# Sequence variants of a minibinder against a hemerythrin-like protein

The starting design was an 80-residue minibinder that laid its second and third helices against a hemerythrin-like metal-binding protein from Eubacteriales.

Target sequence: MFDFAFDWIKELETGDELIDQQHKEFFRIGRDIEQLLVRKCIGVQEQELLDIVCELREYVSYHFYTEETIMRQKGYSNYELHVKEHLGFRKYVMEIDCPALAKNPYKELKAIKTMIQSWVFNHMMSEDVRMINEIQPENIKKK

Starting design: NPKAEDYSELDRPFYREMAPMIKHSTRGGIADFEKEVAALEAKGGKMSKSDKEAYEMNSRRAAVIKEFLASFKELEKEVQ

Here is the predicted structure of the unmutated complex.
């Protein structure tokens, strides 16, 4: 099984400073989840769990707005598919069942970790790199 | 309750809905990185320092995504 602790790796860098900084903030949220899972959520407070969900919801709002704005301004060719992926992940994050999370935090955080890990490798490393390569190729060449 | 420990019911519908789109995006990313690797290999001994760095970066990206994709296929089987 692929084991990922949300340590930043340079292969994730798109070459755009703003996008990469926002991706690193997503990694910080992932590391917070991982720290809870390593201790099997022993002693976790409900507010810690709600804070994680709140941070994820804030992230999908500001980060997707940033990417969608750039894509529209630059005329990114795969805009519609990219936005559809954003809508799917946004729906997942907004529909997280906080009562269920509080009732069984270890089980529910494992499920959340699996989803955000999938997001990293399927969306961030694939679509976000492709997007930046198409719309701002000079950023990649200068790095 | 051992049965309640398996999987969140909230995750299965999302994986099913998203999986075709995710697979399409991931394969596209692998193809892009491998195309760049092939173009750089065609230069052979004419690769600059930045060409060699791009070669390593694109090779590692393709490898990491392929490893994840293999794991994701196993996770899909468990969720189905």
């Amino acid at each position: 099984m692929f084991d990922f602790a949300f340590d930043w790796i340079k292969e994730l860098e798109t070459g755009d400073e703003l996008i990469d900084q926002q991706h690193k903030e997503f990694f910080r949220i992932g590391r917070d989840i991982e720290q809870l899972l390593v201790r099997k959520c022993i002693g976790v407070q409900e507010q810690e769990l709600l804070d994680i969900v709140c941070e994820l919801r804030e992230y999908v709002s500001y980060h997707f707005y940033t990417e969608e704005t750039i894509m529209r301004q630059k005329g990114y060719s795969n805009y519609e598919l990219h936005v559809k992926e954003h809508l799917g992940f946004r729906k997942y994050v907004m529909e997280i069942d906080c009562p269920a999370l509080a009732k069984n935090p270890y089980k529910e955080l494992k499920a959340i970790k699996t989803m955000i890990q999938s997001w990293v490798f399927n969306h961030m490393m694939s679509e976000d790199v492709r997007m930046i390569n198409e719309i701002q190729p000079e950023n990649i060449k200068k790095k | 309750n051992p049965k309640a420990e398996d999987y969140s019911e909230l995750d299965r519908p999302f994986y099913r809905e998203m999986a075709p789109m995710i697979k399409h995006s991931t394969r596209g990313g692998i193809a892009d990185f491998e195309k760049e690797v092939a173009a750089l290999e065609a230069k052979g001994g004419k690769m600059s320092k930045s060409d060699k760095e791009a070669y390593e970066m694109n090779s590692r990206r393709a490898a990491v995504i392929k490893e994840f994709l293999a794991s994701f296929k196993e996770l899909e089987k468990e969720v189905q």

Binder helix 2 stretched from target Y92 and M115 to R130, while helix 3 covered target F2, E11, F121 and M125. All structures and the effects of all swaps were computed, not measured. Each variant was compared with its parent sequence, the best design up to that point.

## 1. F33W

Binder F33, in helix 2, rested against target V129. Judged against the parent sequence, F33W conferred diminished predicted binding. The variant could not be placed reliably, but the larger indole may have fitted this spot poorly.

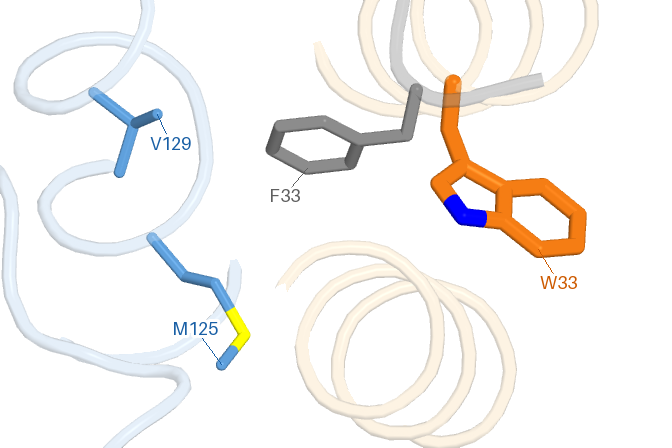
F33W overlaid on the parent's pose near target M125 and V129, with the old side chain gray, the new one orange and target residues blue. Here and below, any dashes link polar atoms that lie close in one sampled model; only those that persist from model to model count as bonds in the text.

## 2. F14S

Binder F14, in helix 2, lay against target G88, Y92 and M115. Carrying F14S, the binder was predicted to bind like the parent sequence, which was retained. Its placement was uncertain, leaving unexplained why losing the ring cost so little.

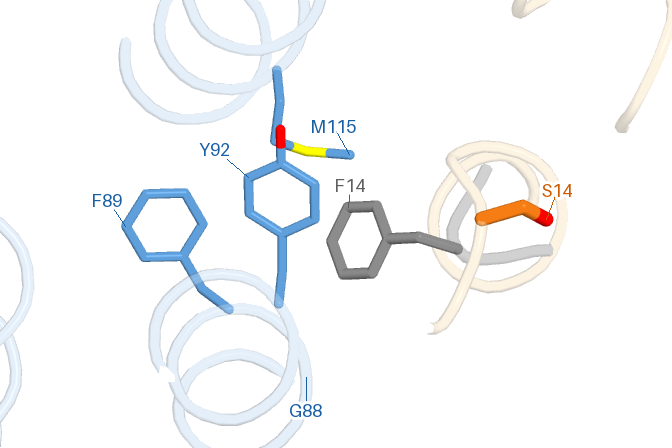
F14S beside target G88, F89, Y92 and M115.

## 3. R60Q

Binder R60, in helix 3, formed a salt bridge with target E11. With R60Q, binding was expected to decrease relative to the parent sequence. No dependable pose emerged, but neutral glutamine cannot form that ion pair, a plausible cause.

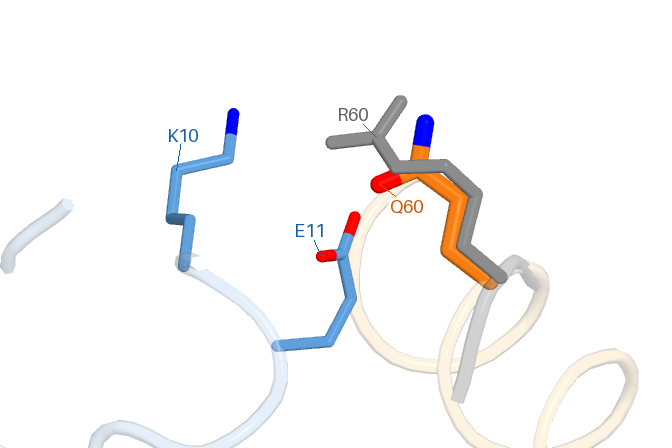
R60Q beside target K10 and E11.

## 4. P13R

Binder P13, in helix 2, had no consistent target contact. When P13R was introduced, predicted binding improved greatly, and the swap was carried forward. The arginine formed a salt bridge with target E95 despite the nearby positive charge of target K91, and binder L10 settled against target Y92 and E95. Both the ion pair and the removal of a helix-disrupting proline may have helped.

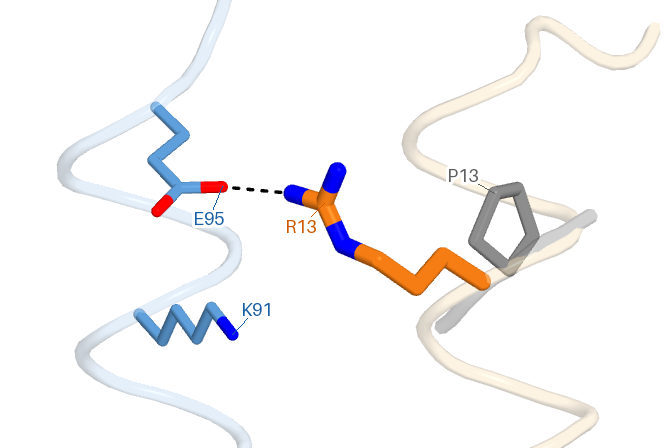
P13R beside target K91 and E95.

## 5. M57Q

Binder M57, in helix 3, leaned on target K10 and E11. Compared with the parent sequence, M57Q conferred essentially no change in modelled binding and was not kept. Glutamine only grazed target I140, suggesting that the methionine's contacts were dispensable. Elsewhere, binder F68 left target S118 and N122, while binder F72 reached S118.

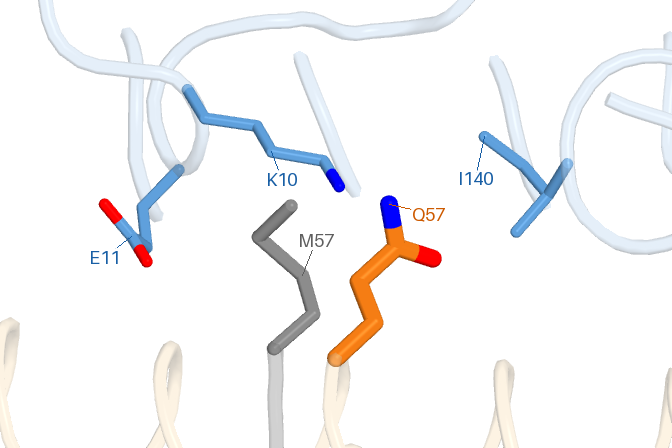
M57Q with target K10, E11 and I140.

## 6. L10P and D32Y

In helix 2, binder L10 touched target Y92 and E95, and binder D32 formed a salt bridge with target R130. Carrying L10P and D32Y, the binder was predicted to bind far worse than the parent sequence. Its position was unresolved. Proline could have distorted the helix and tyrosine lacked the pairing charge, but their effects could not be separated.

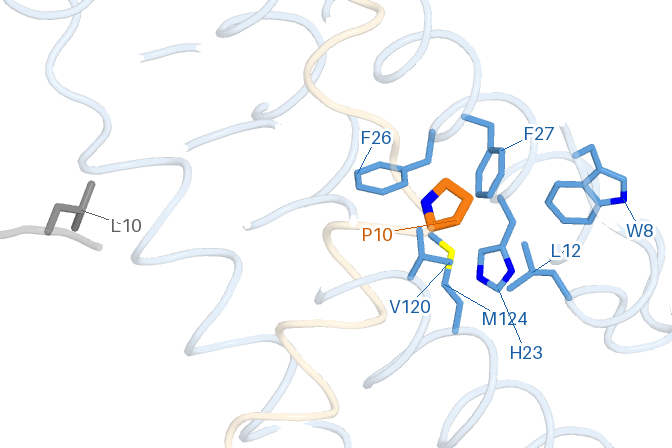
L10P overlaid on the parent's pose, with target residues including W8, L12, F26 and V120.

## 7. R60H

Binder R60 still paired with target E11. With R60H, binding was expected to fall below that of the parent sequence. Histidine hydrogen-bonded to target E11 without forming a salt bridge, and binder Y15 lost contact with target M115. Like glutamine, a short, mostly neutral histidine probably could not supply arginine's reach and charge.

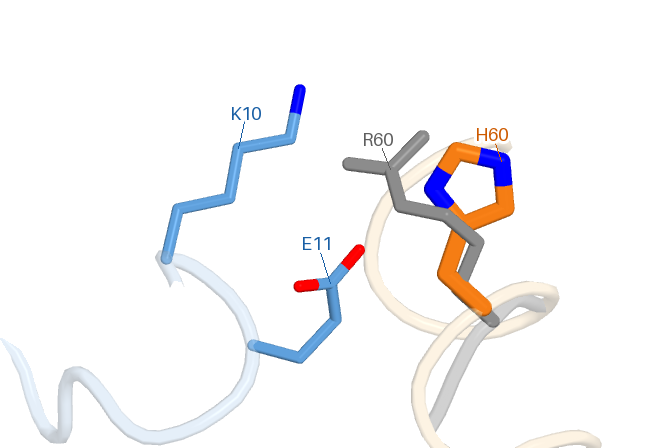
R60H beside target K10 and E11.

## 8. F33P

Binder F33 remained against target V129. When F33P was introduced, modelled binding weakened sharply. No trustworthy pose was obtained. Proline removed the aromatic ring and probably disturbed helix 2, whose hydrogen bonding depends on backbone amide hydrogens that proline lacks.

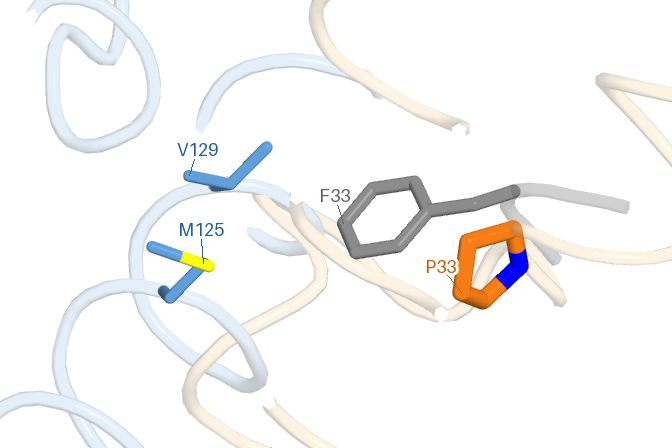
F33P overlaid on the parent's pose near target M125 and V129.

## 9. M21L

Binder M21, in helix 2, contacted target L81, K84 and E85. Judged against the parent sequence, M21L left predicted binding about the same and was not adopted. Leucine still reached target L81 and K84, although binder E17 lost its salt bridge to target K91. Either nonpolar side chain apparently sufficed.

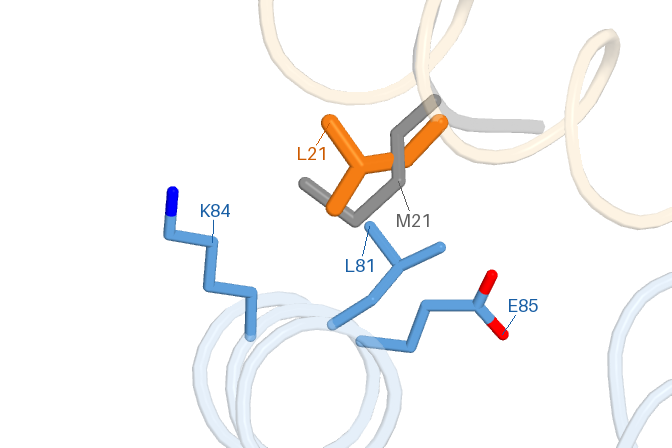
M21L beside target L81, K84 and E85.

## 10. D32T and R60E

Binder D32 and R60 formed salt bridges with target R130 and E11, respectively. Carrying D32T and R60E, the binder was predicted to bind far worse than the parent sequence. It could not be positioned reliably. Both charge pairings were removed, and glutamate may have repelled target E11, though neither swap was tested alone.

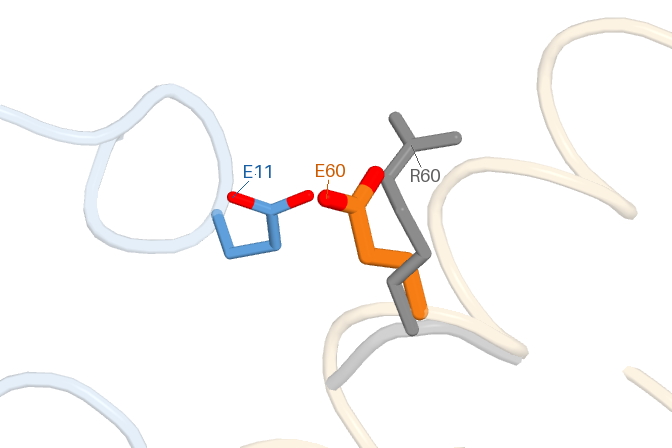
R60E overlaid on the parent's pose near target E11.

## 11. D6E

Binder D6, in helix 1, made a salt bridge with target K110. With D6E, binding was expected to stay level with the parent sequence, which was retained. The longer glutamate merely brushed target K107. The original pairing may have mattered little, or new contacts, such as binder D11 with target M115, may have compensated.

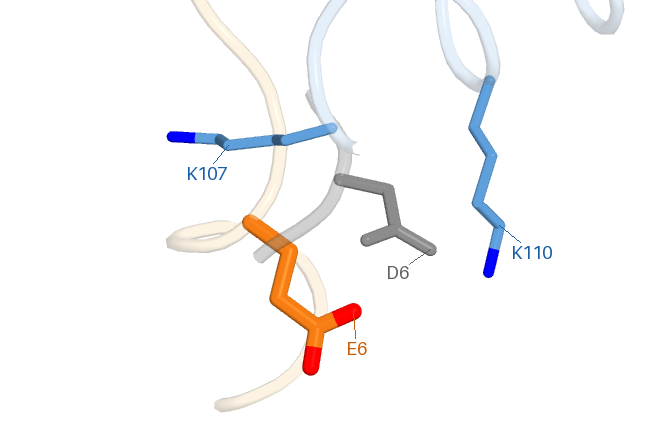
D6E beside target K107 and K110.

## 12. S50E and M57L

In helix 3, binder S50 skimmed target K143, and binder M57 lay against target K10 and E11. When S50E and M57L were introduced, computed binding stayed about the same, and neither was kept. Glutamate found no stable partner while leucine preserved the methionine's contacts, consistent with a tolerant interface edge.

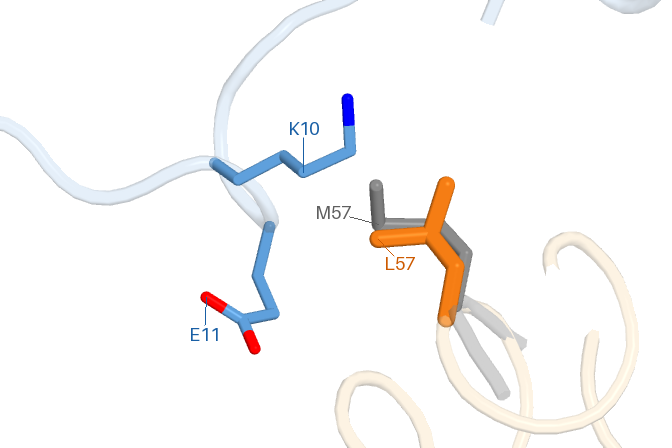
M57L beside target K10 and E11.

## 13. V64I and I65L

In helix 3, binder V64 touched target F121 and M125, and binder I65 touched target M125 and S126. Relative to the parent sequence, V64I and I65L conferred improved predicted binding, and both were carried forward. Each kept the earlier contacts, and binder I64 also reached target F2 and E11. Binder S25 gained hydrogen bonds to target N122 and S126, as did binder S71 to the backbone of target F2. Together, the swaps may have filled this hydrophobic patch more snugly.

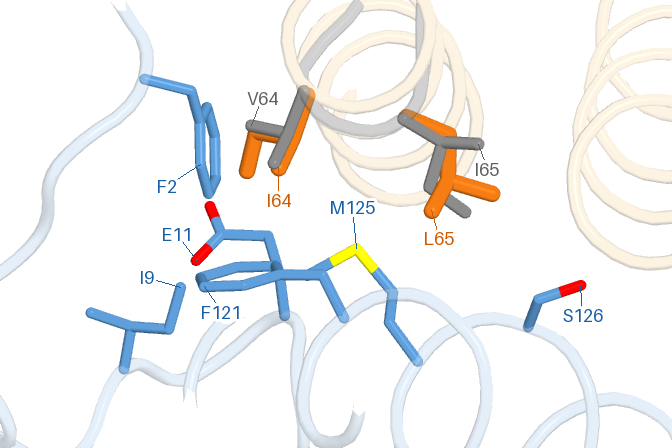
V64I and I65L with target F2, I9, E11, F121, M125 and S126.

## 14. L10Y and L65Y

Binder L10 sat against target Y92 and E95, and binder L65 against target M125 and S126. Carrying L10Y and L65Y, the binder was predicted to bind far worse than the parent sequence. Its arrangement on the target was uncertain. A bulky ring with a polar tip may have crowded either site or both.

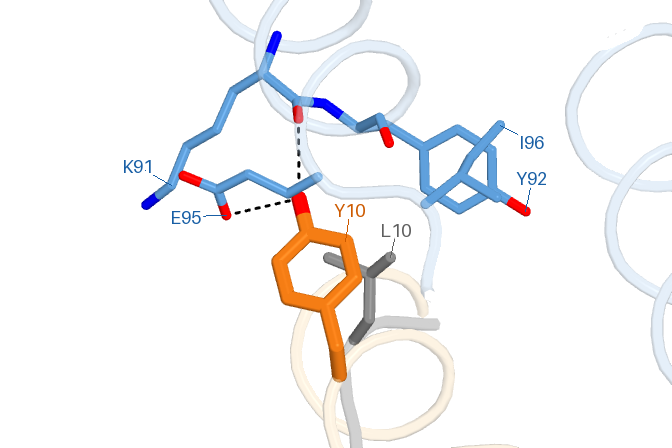
L10Y beside target K91, Y92, E95 and I96.

## 15. G28Y and M57K

Binder G28, in helix 2, scarcely reached target R130, and binder M57 contacted target K10 and E11. With G28Y and M57K, binding was expected to match the parent sequence, which was retained. Tyrosine lay against target R130 and hydrogen-bonded to it through the backbone, while lysine touched target E11 without a salt bridge. Binder L10, D11 and F14 traded partners, so gains and losses may have balanced.

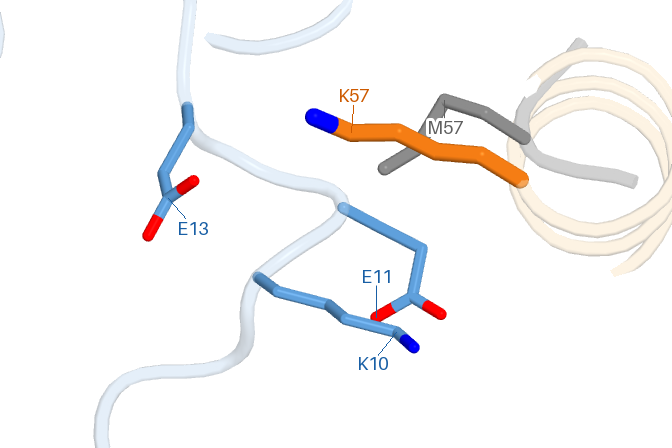
M57K beside target K10, E11 and E13.

## 16. Y15M

Binder Y15, in helix 2, rested on target M115 and hydrogen-bonded to its backbone. When Y15M was introduced, predicted binding improved, and the swap was kept. Methionine stayed against target M115 without the hydrogen bond. Binder F14 exchanged target G88 for W119, while binder D11 and F68 reached target M115 and F4, respectively. The slimmer, flexible side chain may have let its neighbors seat better.

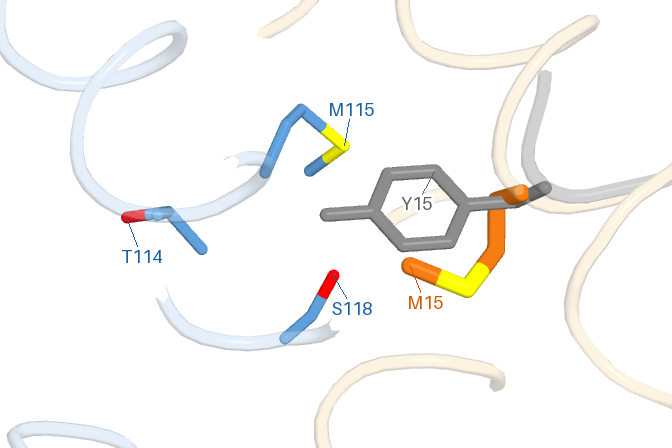
Y15M beside target T114, M115 and S118.

## The resulting design and the target's preferences

The best design overall carried P13R, Y15M, V64I and I65L, and was predicted to bind far better than the start, with a confidently modelled interface.

Final design: NPKAEDYSELDRRFMREMAPMIKHSTRGGIADFEKEVAALEAKGGKMSKSDKEAYEMNSRRAAILKEFLASFKELEKEVQ

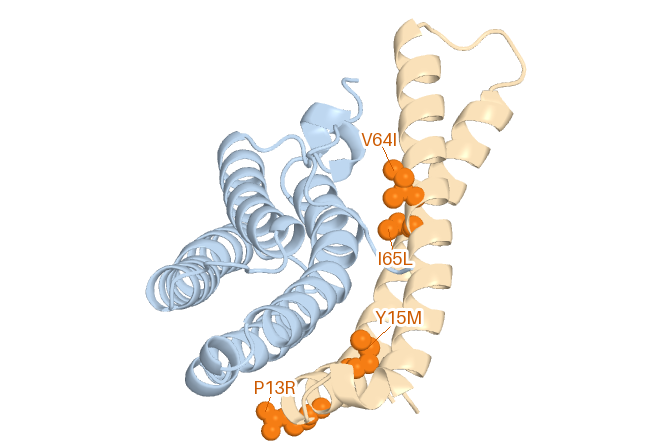
The whole final complex, with the target pale blue, the binder pale orange and side chains that differ from the start as orange spheres.

The predictions favored a hydrophobic center flanked by complementary charges. On binder helix 2, L10, F14 and a flexible M15 covered the patch formed by target Y92, M115 and W119, although a need for F14 was not established. On helix 3, aliphatic I64 and L65, favored as a pair, met target M125, while binder F68 lay among target F2, F4 and F121. Around these, the predictions favored arginine at binder positions 13 and 60, facing target E95 and E11, and phenylalanine at 33, against target V129. An acid at binder position 32 probably suited target R130, though it was never changed alone.

Binder positions 6, 21, 28, 50 and 57 tolerated the swaps tried. The predictions argued against losing the positive charge at 60, against tryptophan or proline at 33 and, on the evidence of paired swaps only, against proline at 10 or tyrosine at 10 and 65.